This site on a DUF1905 domain-containing protein from the Terrabacteria group mixes aromatic rings and prolines with lysines and arginines. A binder has to cover the greasy surfaces without leaving the nearby charges and backbone groups short of polar partners. Structures and binding effects alike are computed here, not measured.

Target sequence: MHIVFDGEIIFWRGPAPWYFVTVPEVESREIKAISNVVTYGWGVIPVRVRIGDTEWKTSLFPKDDRYLVPIKADIRKAEQLEEGDEVTVELEIQE

Starting design, an 85-residue helical minibinder: SDELVTMIAFAKHVFTEGVSDGEIYEEYSDYVKDNYGDVDEMEKEKLIRSYIKEDIKVFEELAKEYPDYKDLFNKLIDKLKKLLQ

Co-folded model of the target and the binder:
Amino acid sequence: MHIVFDGEIIFWRGPAPWYFVTVPEVESREIKAISNVVTYGWGVIPVRVRIGDTEWKTSLFPKDDRYLVPIKADIRKAEQLEEGDEVTVELEIQE
Amino acid sequence: SDELVTMIAFAKHVFTEGVSDGEIYEEYSDYVKDNYGDVDEMEKEKLIRSYIKEDIKVFEELAKEYPDYKDLFNKLIDKLKKLLQ
């Protein structure tokens, strides 16, 4: 499954502090529909992510009826990203 | 609660994706920089350690409150405690 969306970088204090982009509602429902086939468990879904020129592997976090894409510090520094920035996110979810 | 589900997902992510101690520490370091600006290195380290200790306490309470997830939260607690050594 390949998904492309625009989103805003948000901060979550935690407990452990972390940065995310929220997957929009429609795309989140598409991901949820296949989640039982692709999950590591507890709704955690392995994903390949691209923002700008940077591509990495991570996992999606379930929150409310949506998913969060974690954006770790080295990615934020490489792409010069800060809280509140709008980004285009590409997700690839494989079984 | 919804926050609990997110905390479980975070703990699981750390171990399934092999998040390093350095990566976790860097997130606390960035949090301190964002909230306190450019403090000297000694003060920065004290603030980072204080927040790590605070978060350890939160996970300790979660481990007690939710025994089904005790082993998962204890593994994360141990990882966070290593940052304080």

Each variant mutates the parent sequence, meaning the best binder so far, and is compared with it.

## Thr16Gly and Tyr31Phe

Thr16 in helix 1 touches target Tyr40, and Tyr31 in helix 2 lies against target Phe11, Arg13 and Pro17. The pair makes no real difference to predicted complex formation and is dropped. Phe31 keeps the same partners, suggesting that the hydroxyl is dispensable, while Gly16 has no lasting contact.

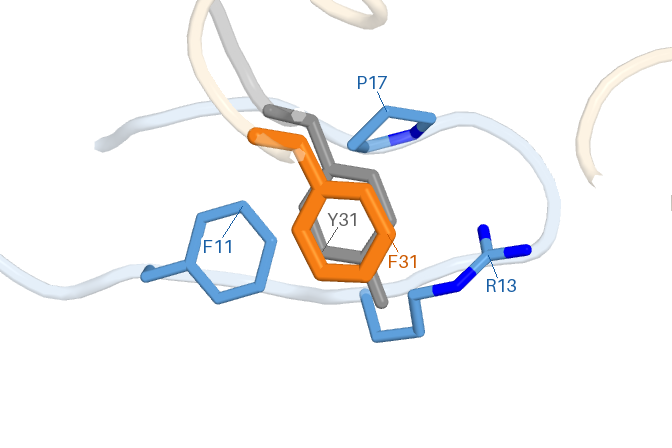
Tyr31Phe, with the old side chain gray, the new one orange and target Phe11, Arg13 and Pro17 blue. Here and below, any dashes link polar atoms that lie close in one sampled model; the description keeps to bonds found in a majority of the models.

## Tyr51Glu

Tyr51 in helix 3 only grazes target Arg13. Predicted affinity is maintained, and the parent sequence stays. Glu51 forms a salt bridge with that arginine, perhaps too exposed to water to add much.

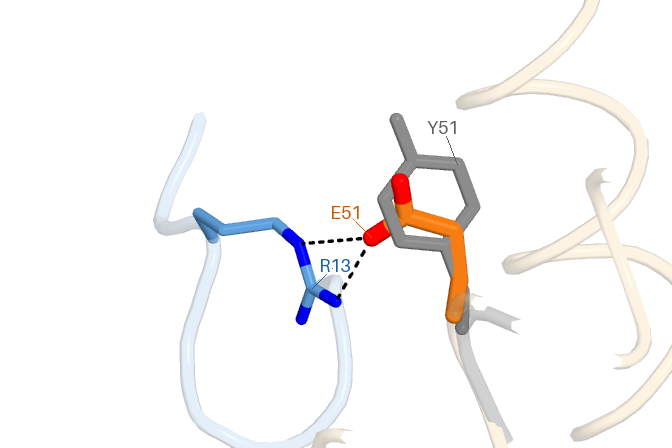
Tyr51Glu beside target Arg13.

## Phe59Tyr

Phe59 in helix 3 rests on target Pro15. The mutation pushes modelled binding upward and is kept. Tyr59 preserves the packing and adds a hydrogen bond to the proline's backbone, which probably anchors this target loop.

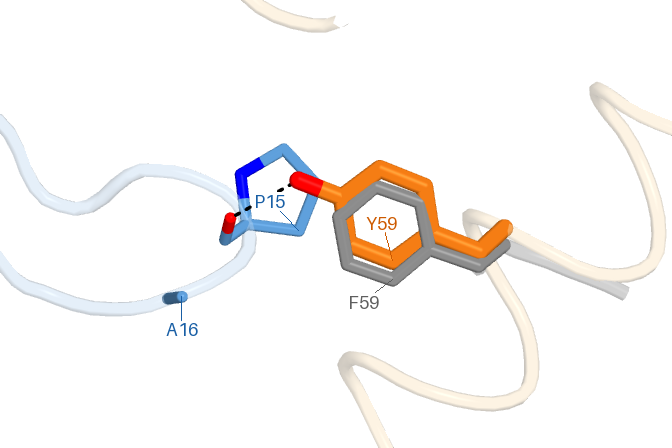
Phe59Tyr with target Pro15 and Ala16.

## His13Glu and Val58Phe

His13 in helix 1 hydrogen-bonds to target Ser59 and touches Phe61, while Val58 in helix 3 meets target Pro15. Predicted engagement is greatly reduced, and both mutations are discarded. Glu13 retains those partners and also bonds to target Thr58, but Phe58 loses the proline. A carboxylate beside an aromatic patch or excess bulk at 58 could be responsible.

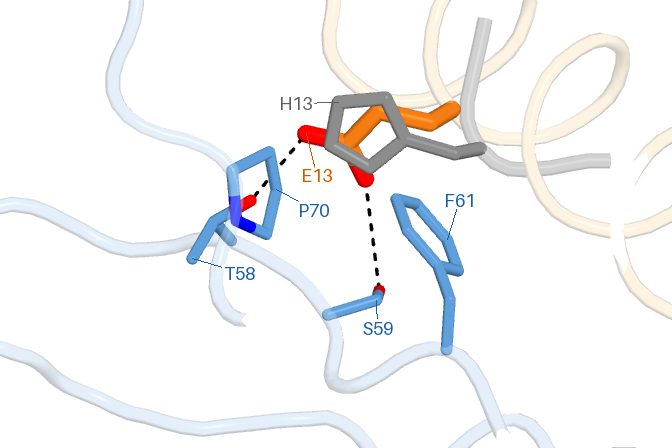
His13Glu with target Thr58, Ser59, Phe61 and Pro70.

## Asp2Arg and His13Trp

In helix 1, Asp2 sits against the like-charged target Asp64, and His13 contacts target Ser59 and Phe61. The computed consequence is a gain in complex formation, so both mutations carry forward. Arg2 forms a salt bridge with target Asp64. Trp13 spreads across target Trp18, Ser59, Phe61 and Pro70 and bonds to the serine's backbone. Charge matching and broader packing may each contribute.

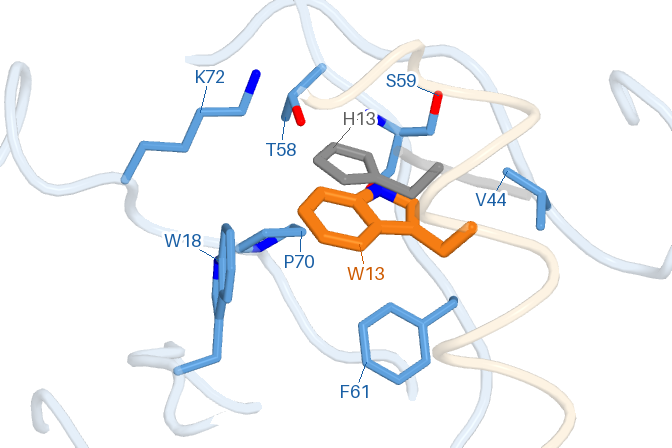
His13Trp among target Trp18, Ser59, Phe61 and Pro70.

## Lys12Arg and Glu17Ser

Also in helix 1, Lys12 leans on target Trp42, while Glu17 hydrogen-bonds to target Thr58 and Ser59 and pairs with Lys72. Predicted affinity increases, and this variant becomes the parent sequence. Arg12 stays on the tryptophan, and Ser17 keeps only a bond to target Ser59. Guanidinium may suit the indole ring better, though the contacts do not clearly explain the gain.

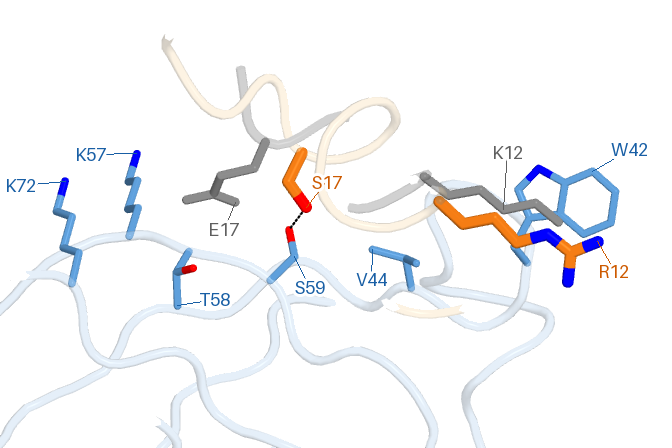
Lys12Arg and Glu17Ser with target Trp42, Thr58, Ser59 and Lys72.

## Val19Tyr and Asp30Gln

Val19, in a binder loop, touches target Trp18, and Asp30 in helix 2 pairs with target Arg76 and Lys77. Together the mutations push modelled binding sharply downward, and neither is kept. Tyr19 additionally reaches target Lys72, but Gln30 gives up the salt bridges. That loss is a likely cause, although the larger ring may also interfere.

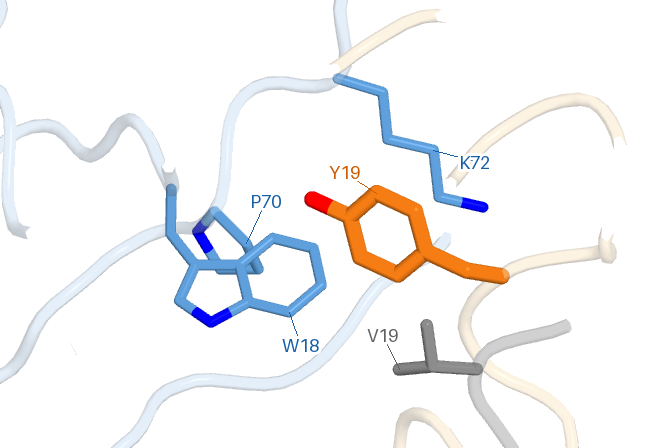
Val19Tyr near target Trp18, Pro70 and Lys72.

## Trp13Met

Trp13 covers target Trp18, Ser59, Phe61 and Pro70. Predicted engagement falls far below that of the parent sequence, so tryptophan stays. Met13 reaches the nonpolar partners but loses the serine and its backbone hydrogen bond. A flexible hydrophobic chain apparently cannot replace a broad ring with a hydrogen-bond donor.

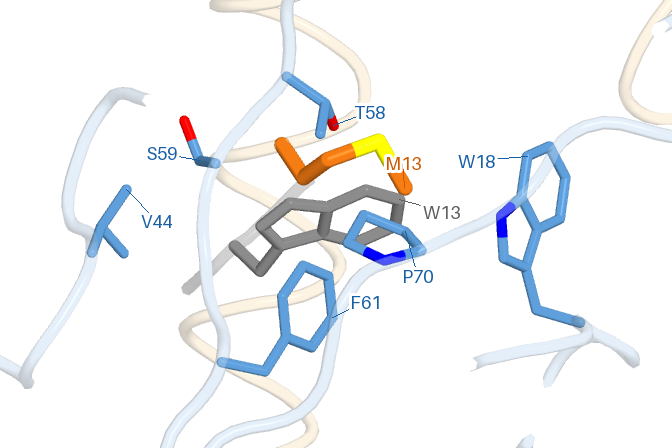
Trp13Met with target Trp18, Ser59, Phe61 and Pro70.

## Val58Thr

Val58 sits against target Pro15. Computed complex formation is essentially unchanged, and valine remains. Thr58 makes the same contact, probably because the two side chains share a compact, branched shape.

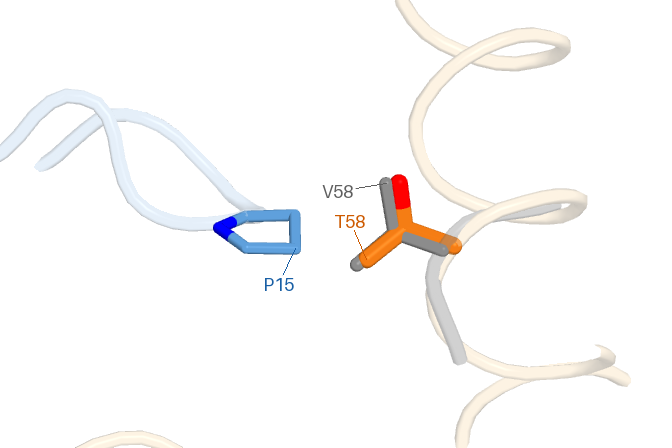
Val58Thr beside target Pro15.

## Glu54Arg

Glu54 in helix 3 has only marginal contact with target Arg13. Expected affinity holds steady, and the mutation is not adopted. Arg54 finds no stable partner, suggesting that charge matters little at this peripheral position.

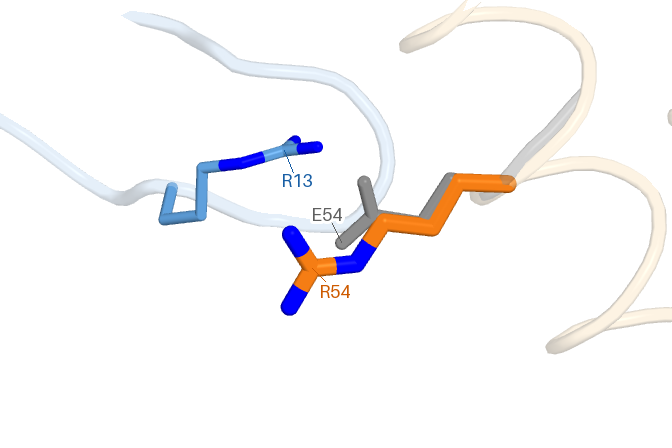
Glu54Arg with target Arg13.

## Phe10Ile and Arg12Lys

Phe10 in helix 1 nestles among target Trp12, Ala16 and Trp18, and Arg12 lies on target Trp42. The pair drives predicted binding steeply down and is discarded. Ile10 trades target Ala16 for Phe61, while Lys12 keeps its tryptophan contact. Losing either flat group, phenyl or guanidinium, could weaken packing against the target's rings.

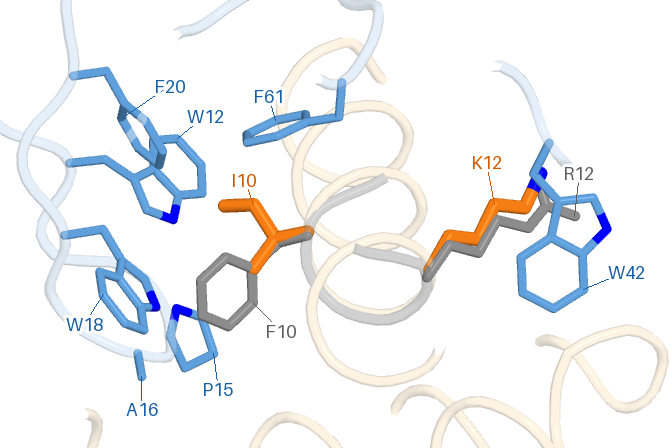
Phe10Ile and Arg12Lys with target Trp12, Ala16, Trp18, Trp42 and Phe61.

## Glu23Asp and Glu27Val

In helix 2, Glu23 pairs with target Lys72. Glu27 pairs with target Arg76, touches Trp18 and bonds to the Ala73 backbone. Modelled affinity decreases greatly, so both glutamates stay. The shorter Asp23 scarcely reaches the lysine, and Val27 makes only packing contacts, with target Pro17, Trp18 and Tyr19. These seem a poor substitute for the lost polar links.

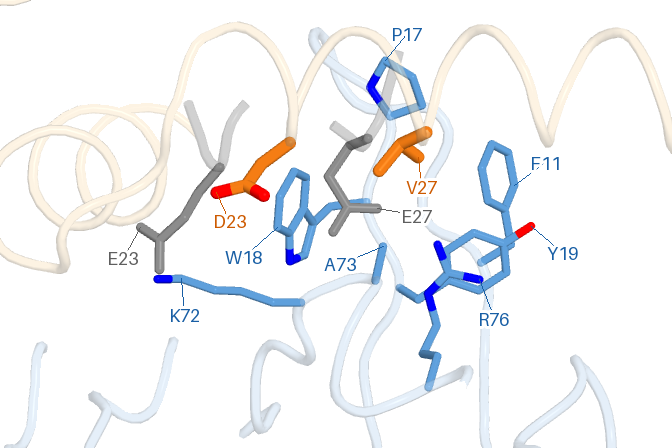
Glu23Asp and Glu27Val with target Pro17, Trp18, Tyr19, Lys72 and Arg76.

## Arg12Met and Tyr51Thr

Arg12 rests on target Trp42, and Tyr51 brushes target Arg13. The predicted result is a large loss in complex formation, and the variant is dropped. Met12 touches target Tyr40 and Trp42, Thr51 remains marginal, and binder Trp13 loses its bond to the target Ser59 backbone. Removing arginine may shift helix 1, though an effect of Thr51 cannot be excluded.

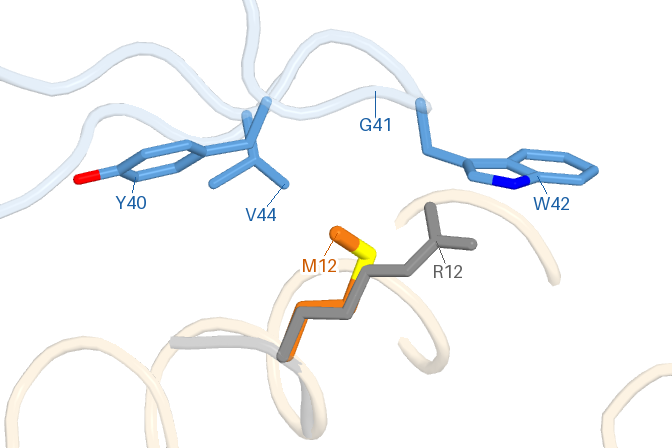
Arg12Met near target Tyr40 and Trp42, with the old binder overlaid on the new pose.

## Glu23Leu

Glu23 forms a salt bridge with target Lys72. Computed engagement is much reduced, and the parent sequence stands. Leu23 touches the lysine but cannot balance its charge, and binder Trp13 again loses its bond to the target backbone. This single mutation suggests that the salt bridge helps hold the pose.

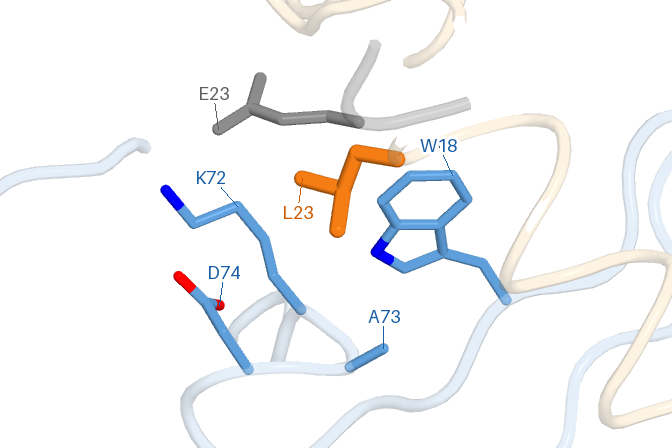
Glu23Leu with target Trp18, Lys72, Ala73 and Asp74.

## Glu3Asp and Phe10Tyr

Glu3 in helix 1 hydrogen-bonds to target Trp12, and Phe10 contacts target Trp12, Ala16 and Trp18. The mutations push predicted binding downward and are set aside. Asp3 switches to a salt bridge with target Lys63, while Tyr10 exchanges target Trp18 for Phe61. The cost may lie in the lost hydrogen bond or in placing a hydroxyl among nonpolar groups.

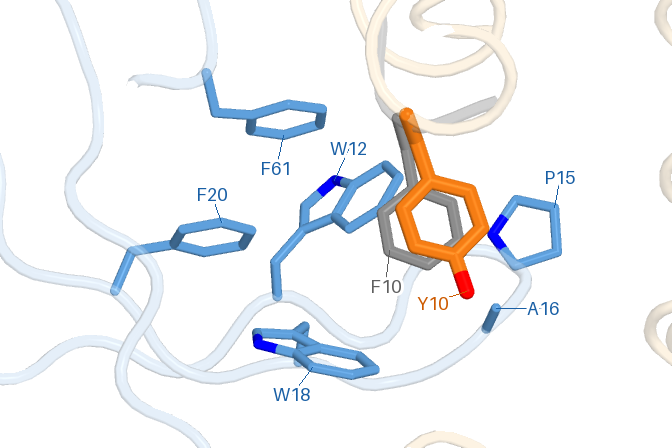
Phe10Tyr among target Trp12, Ala16, Trp18 and Phe61.

## Arg12Tyr

Arg12 lies against target Trp42. Predicted affinity decreases, so arginine is retained. Tyr12 contacts target Tyr40, Gly41 and Val44 and bonds to the Tyr40 backbone, but it leaves the tryptophan. The new contacts appear to be worth less than arginine against an indole.

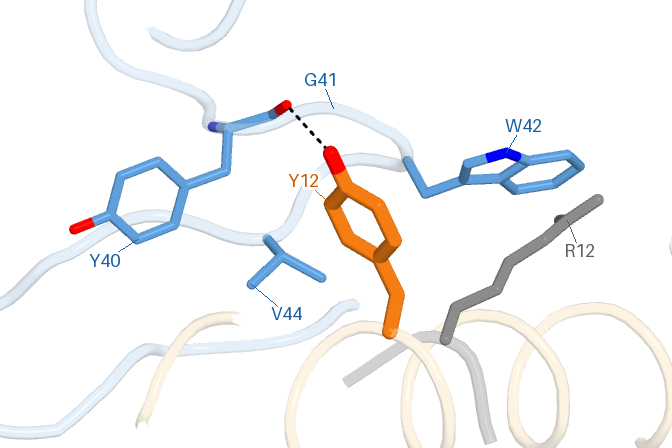
Arg12Tyr with target Tyr40, Gly41, Trp42 and Val44.

## The resulting design

The best design carries Asp2Arg, Lys12Arg, His13Trp, Glu17Ser and Phe59Tyr. It is predicted to bind far better than the starting design, with a confidently modelled interface.

Final sequence: SRELVTMIAFARWVFTSGVSDGEIYEEYSDYVKDNYGDVDEMEKEKLIRSYIKEDIKVYEELAKEYPDYKDLFNKLIDKLKKLLQ

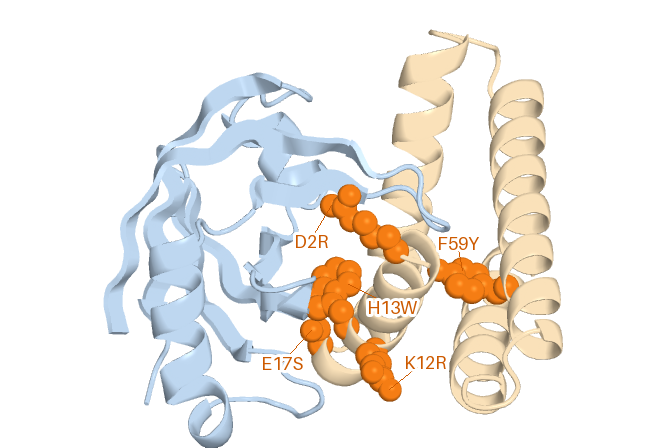
The final complex, with the target pale blue, the binder pale orange and side chains that differ from the start as orange spheres.

The predictions favor flat side chains on binder helix 1 facing the target's aromatics: tryptophan at 13, which also bonds to the target backbone, arginine at 12 and probably phenylalanine at 10. On helix 3, tyrosine at 59 both covers target Pro15 and bonds to its backbone. Helix 2 is best kept acidic opposite target Lys72, Arg76 and Lys77, most clearly with glutamate at 23 and probably with binder Glu27 and Asp30. Binder Arg2 and Ser17 belong to favorable pairs, but their individual value is untested.

The predictions argue against shortening or neutralizing those acids, replacing binder Trp13 with a flexible chain, or trading binder Arg12 for a neutral residue. Position 58 is probably best kept small, and adding or reversing charge at peripheral positions 51 and 54 offers no expected gain.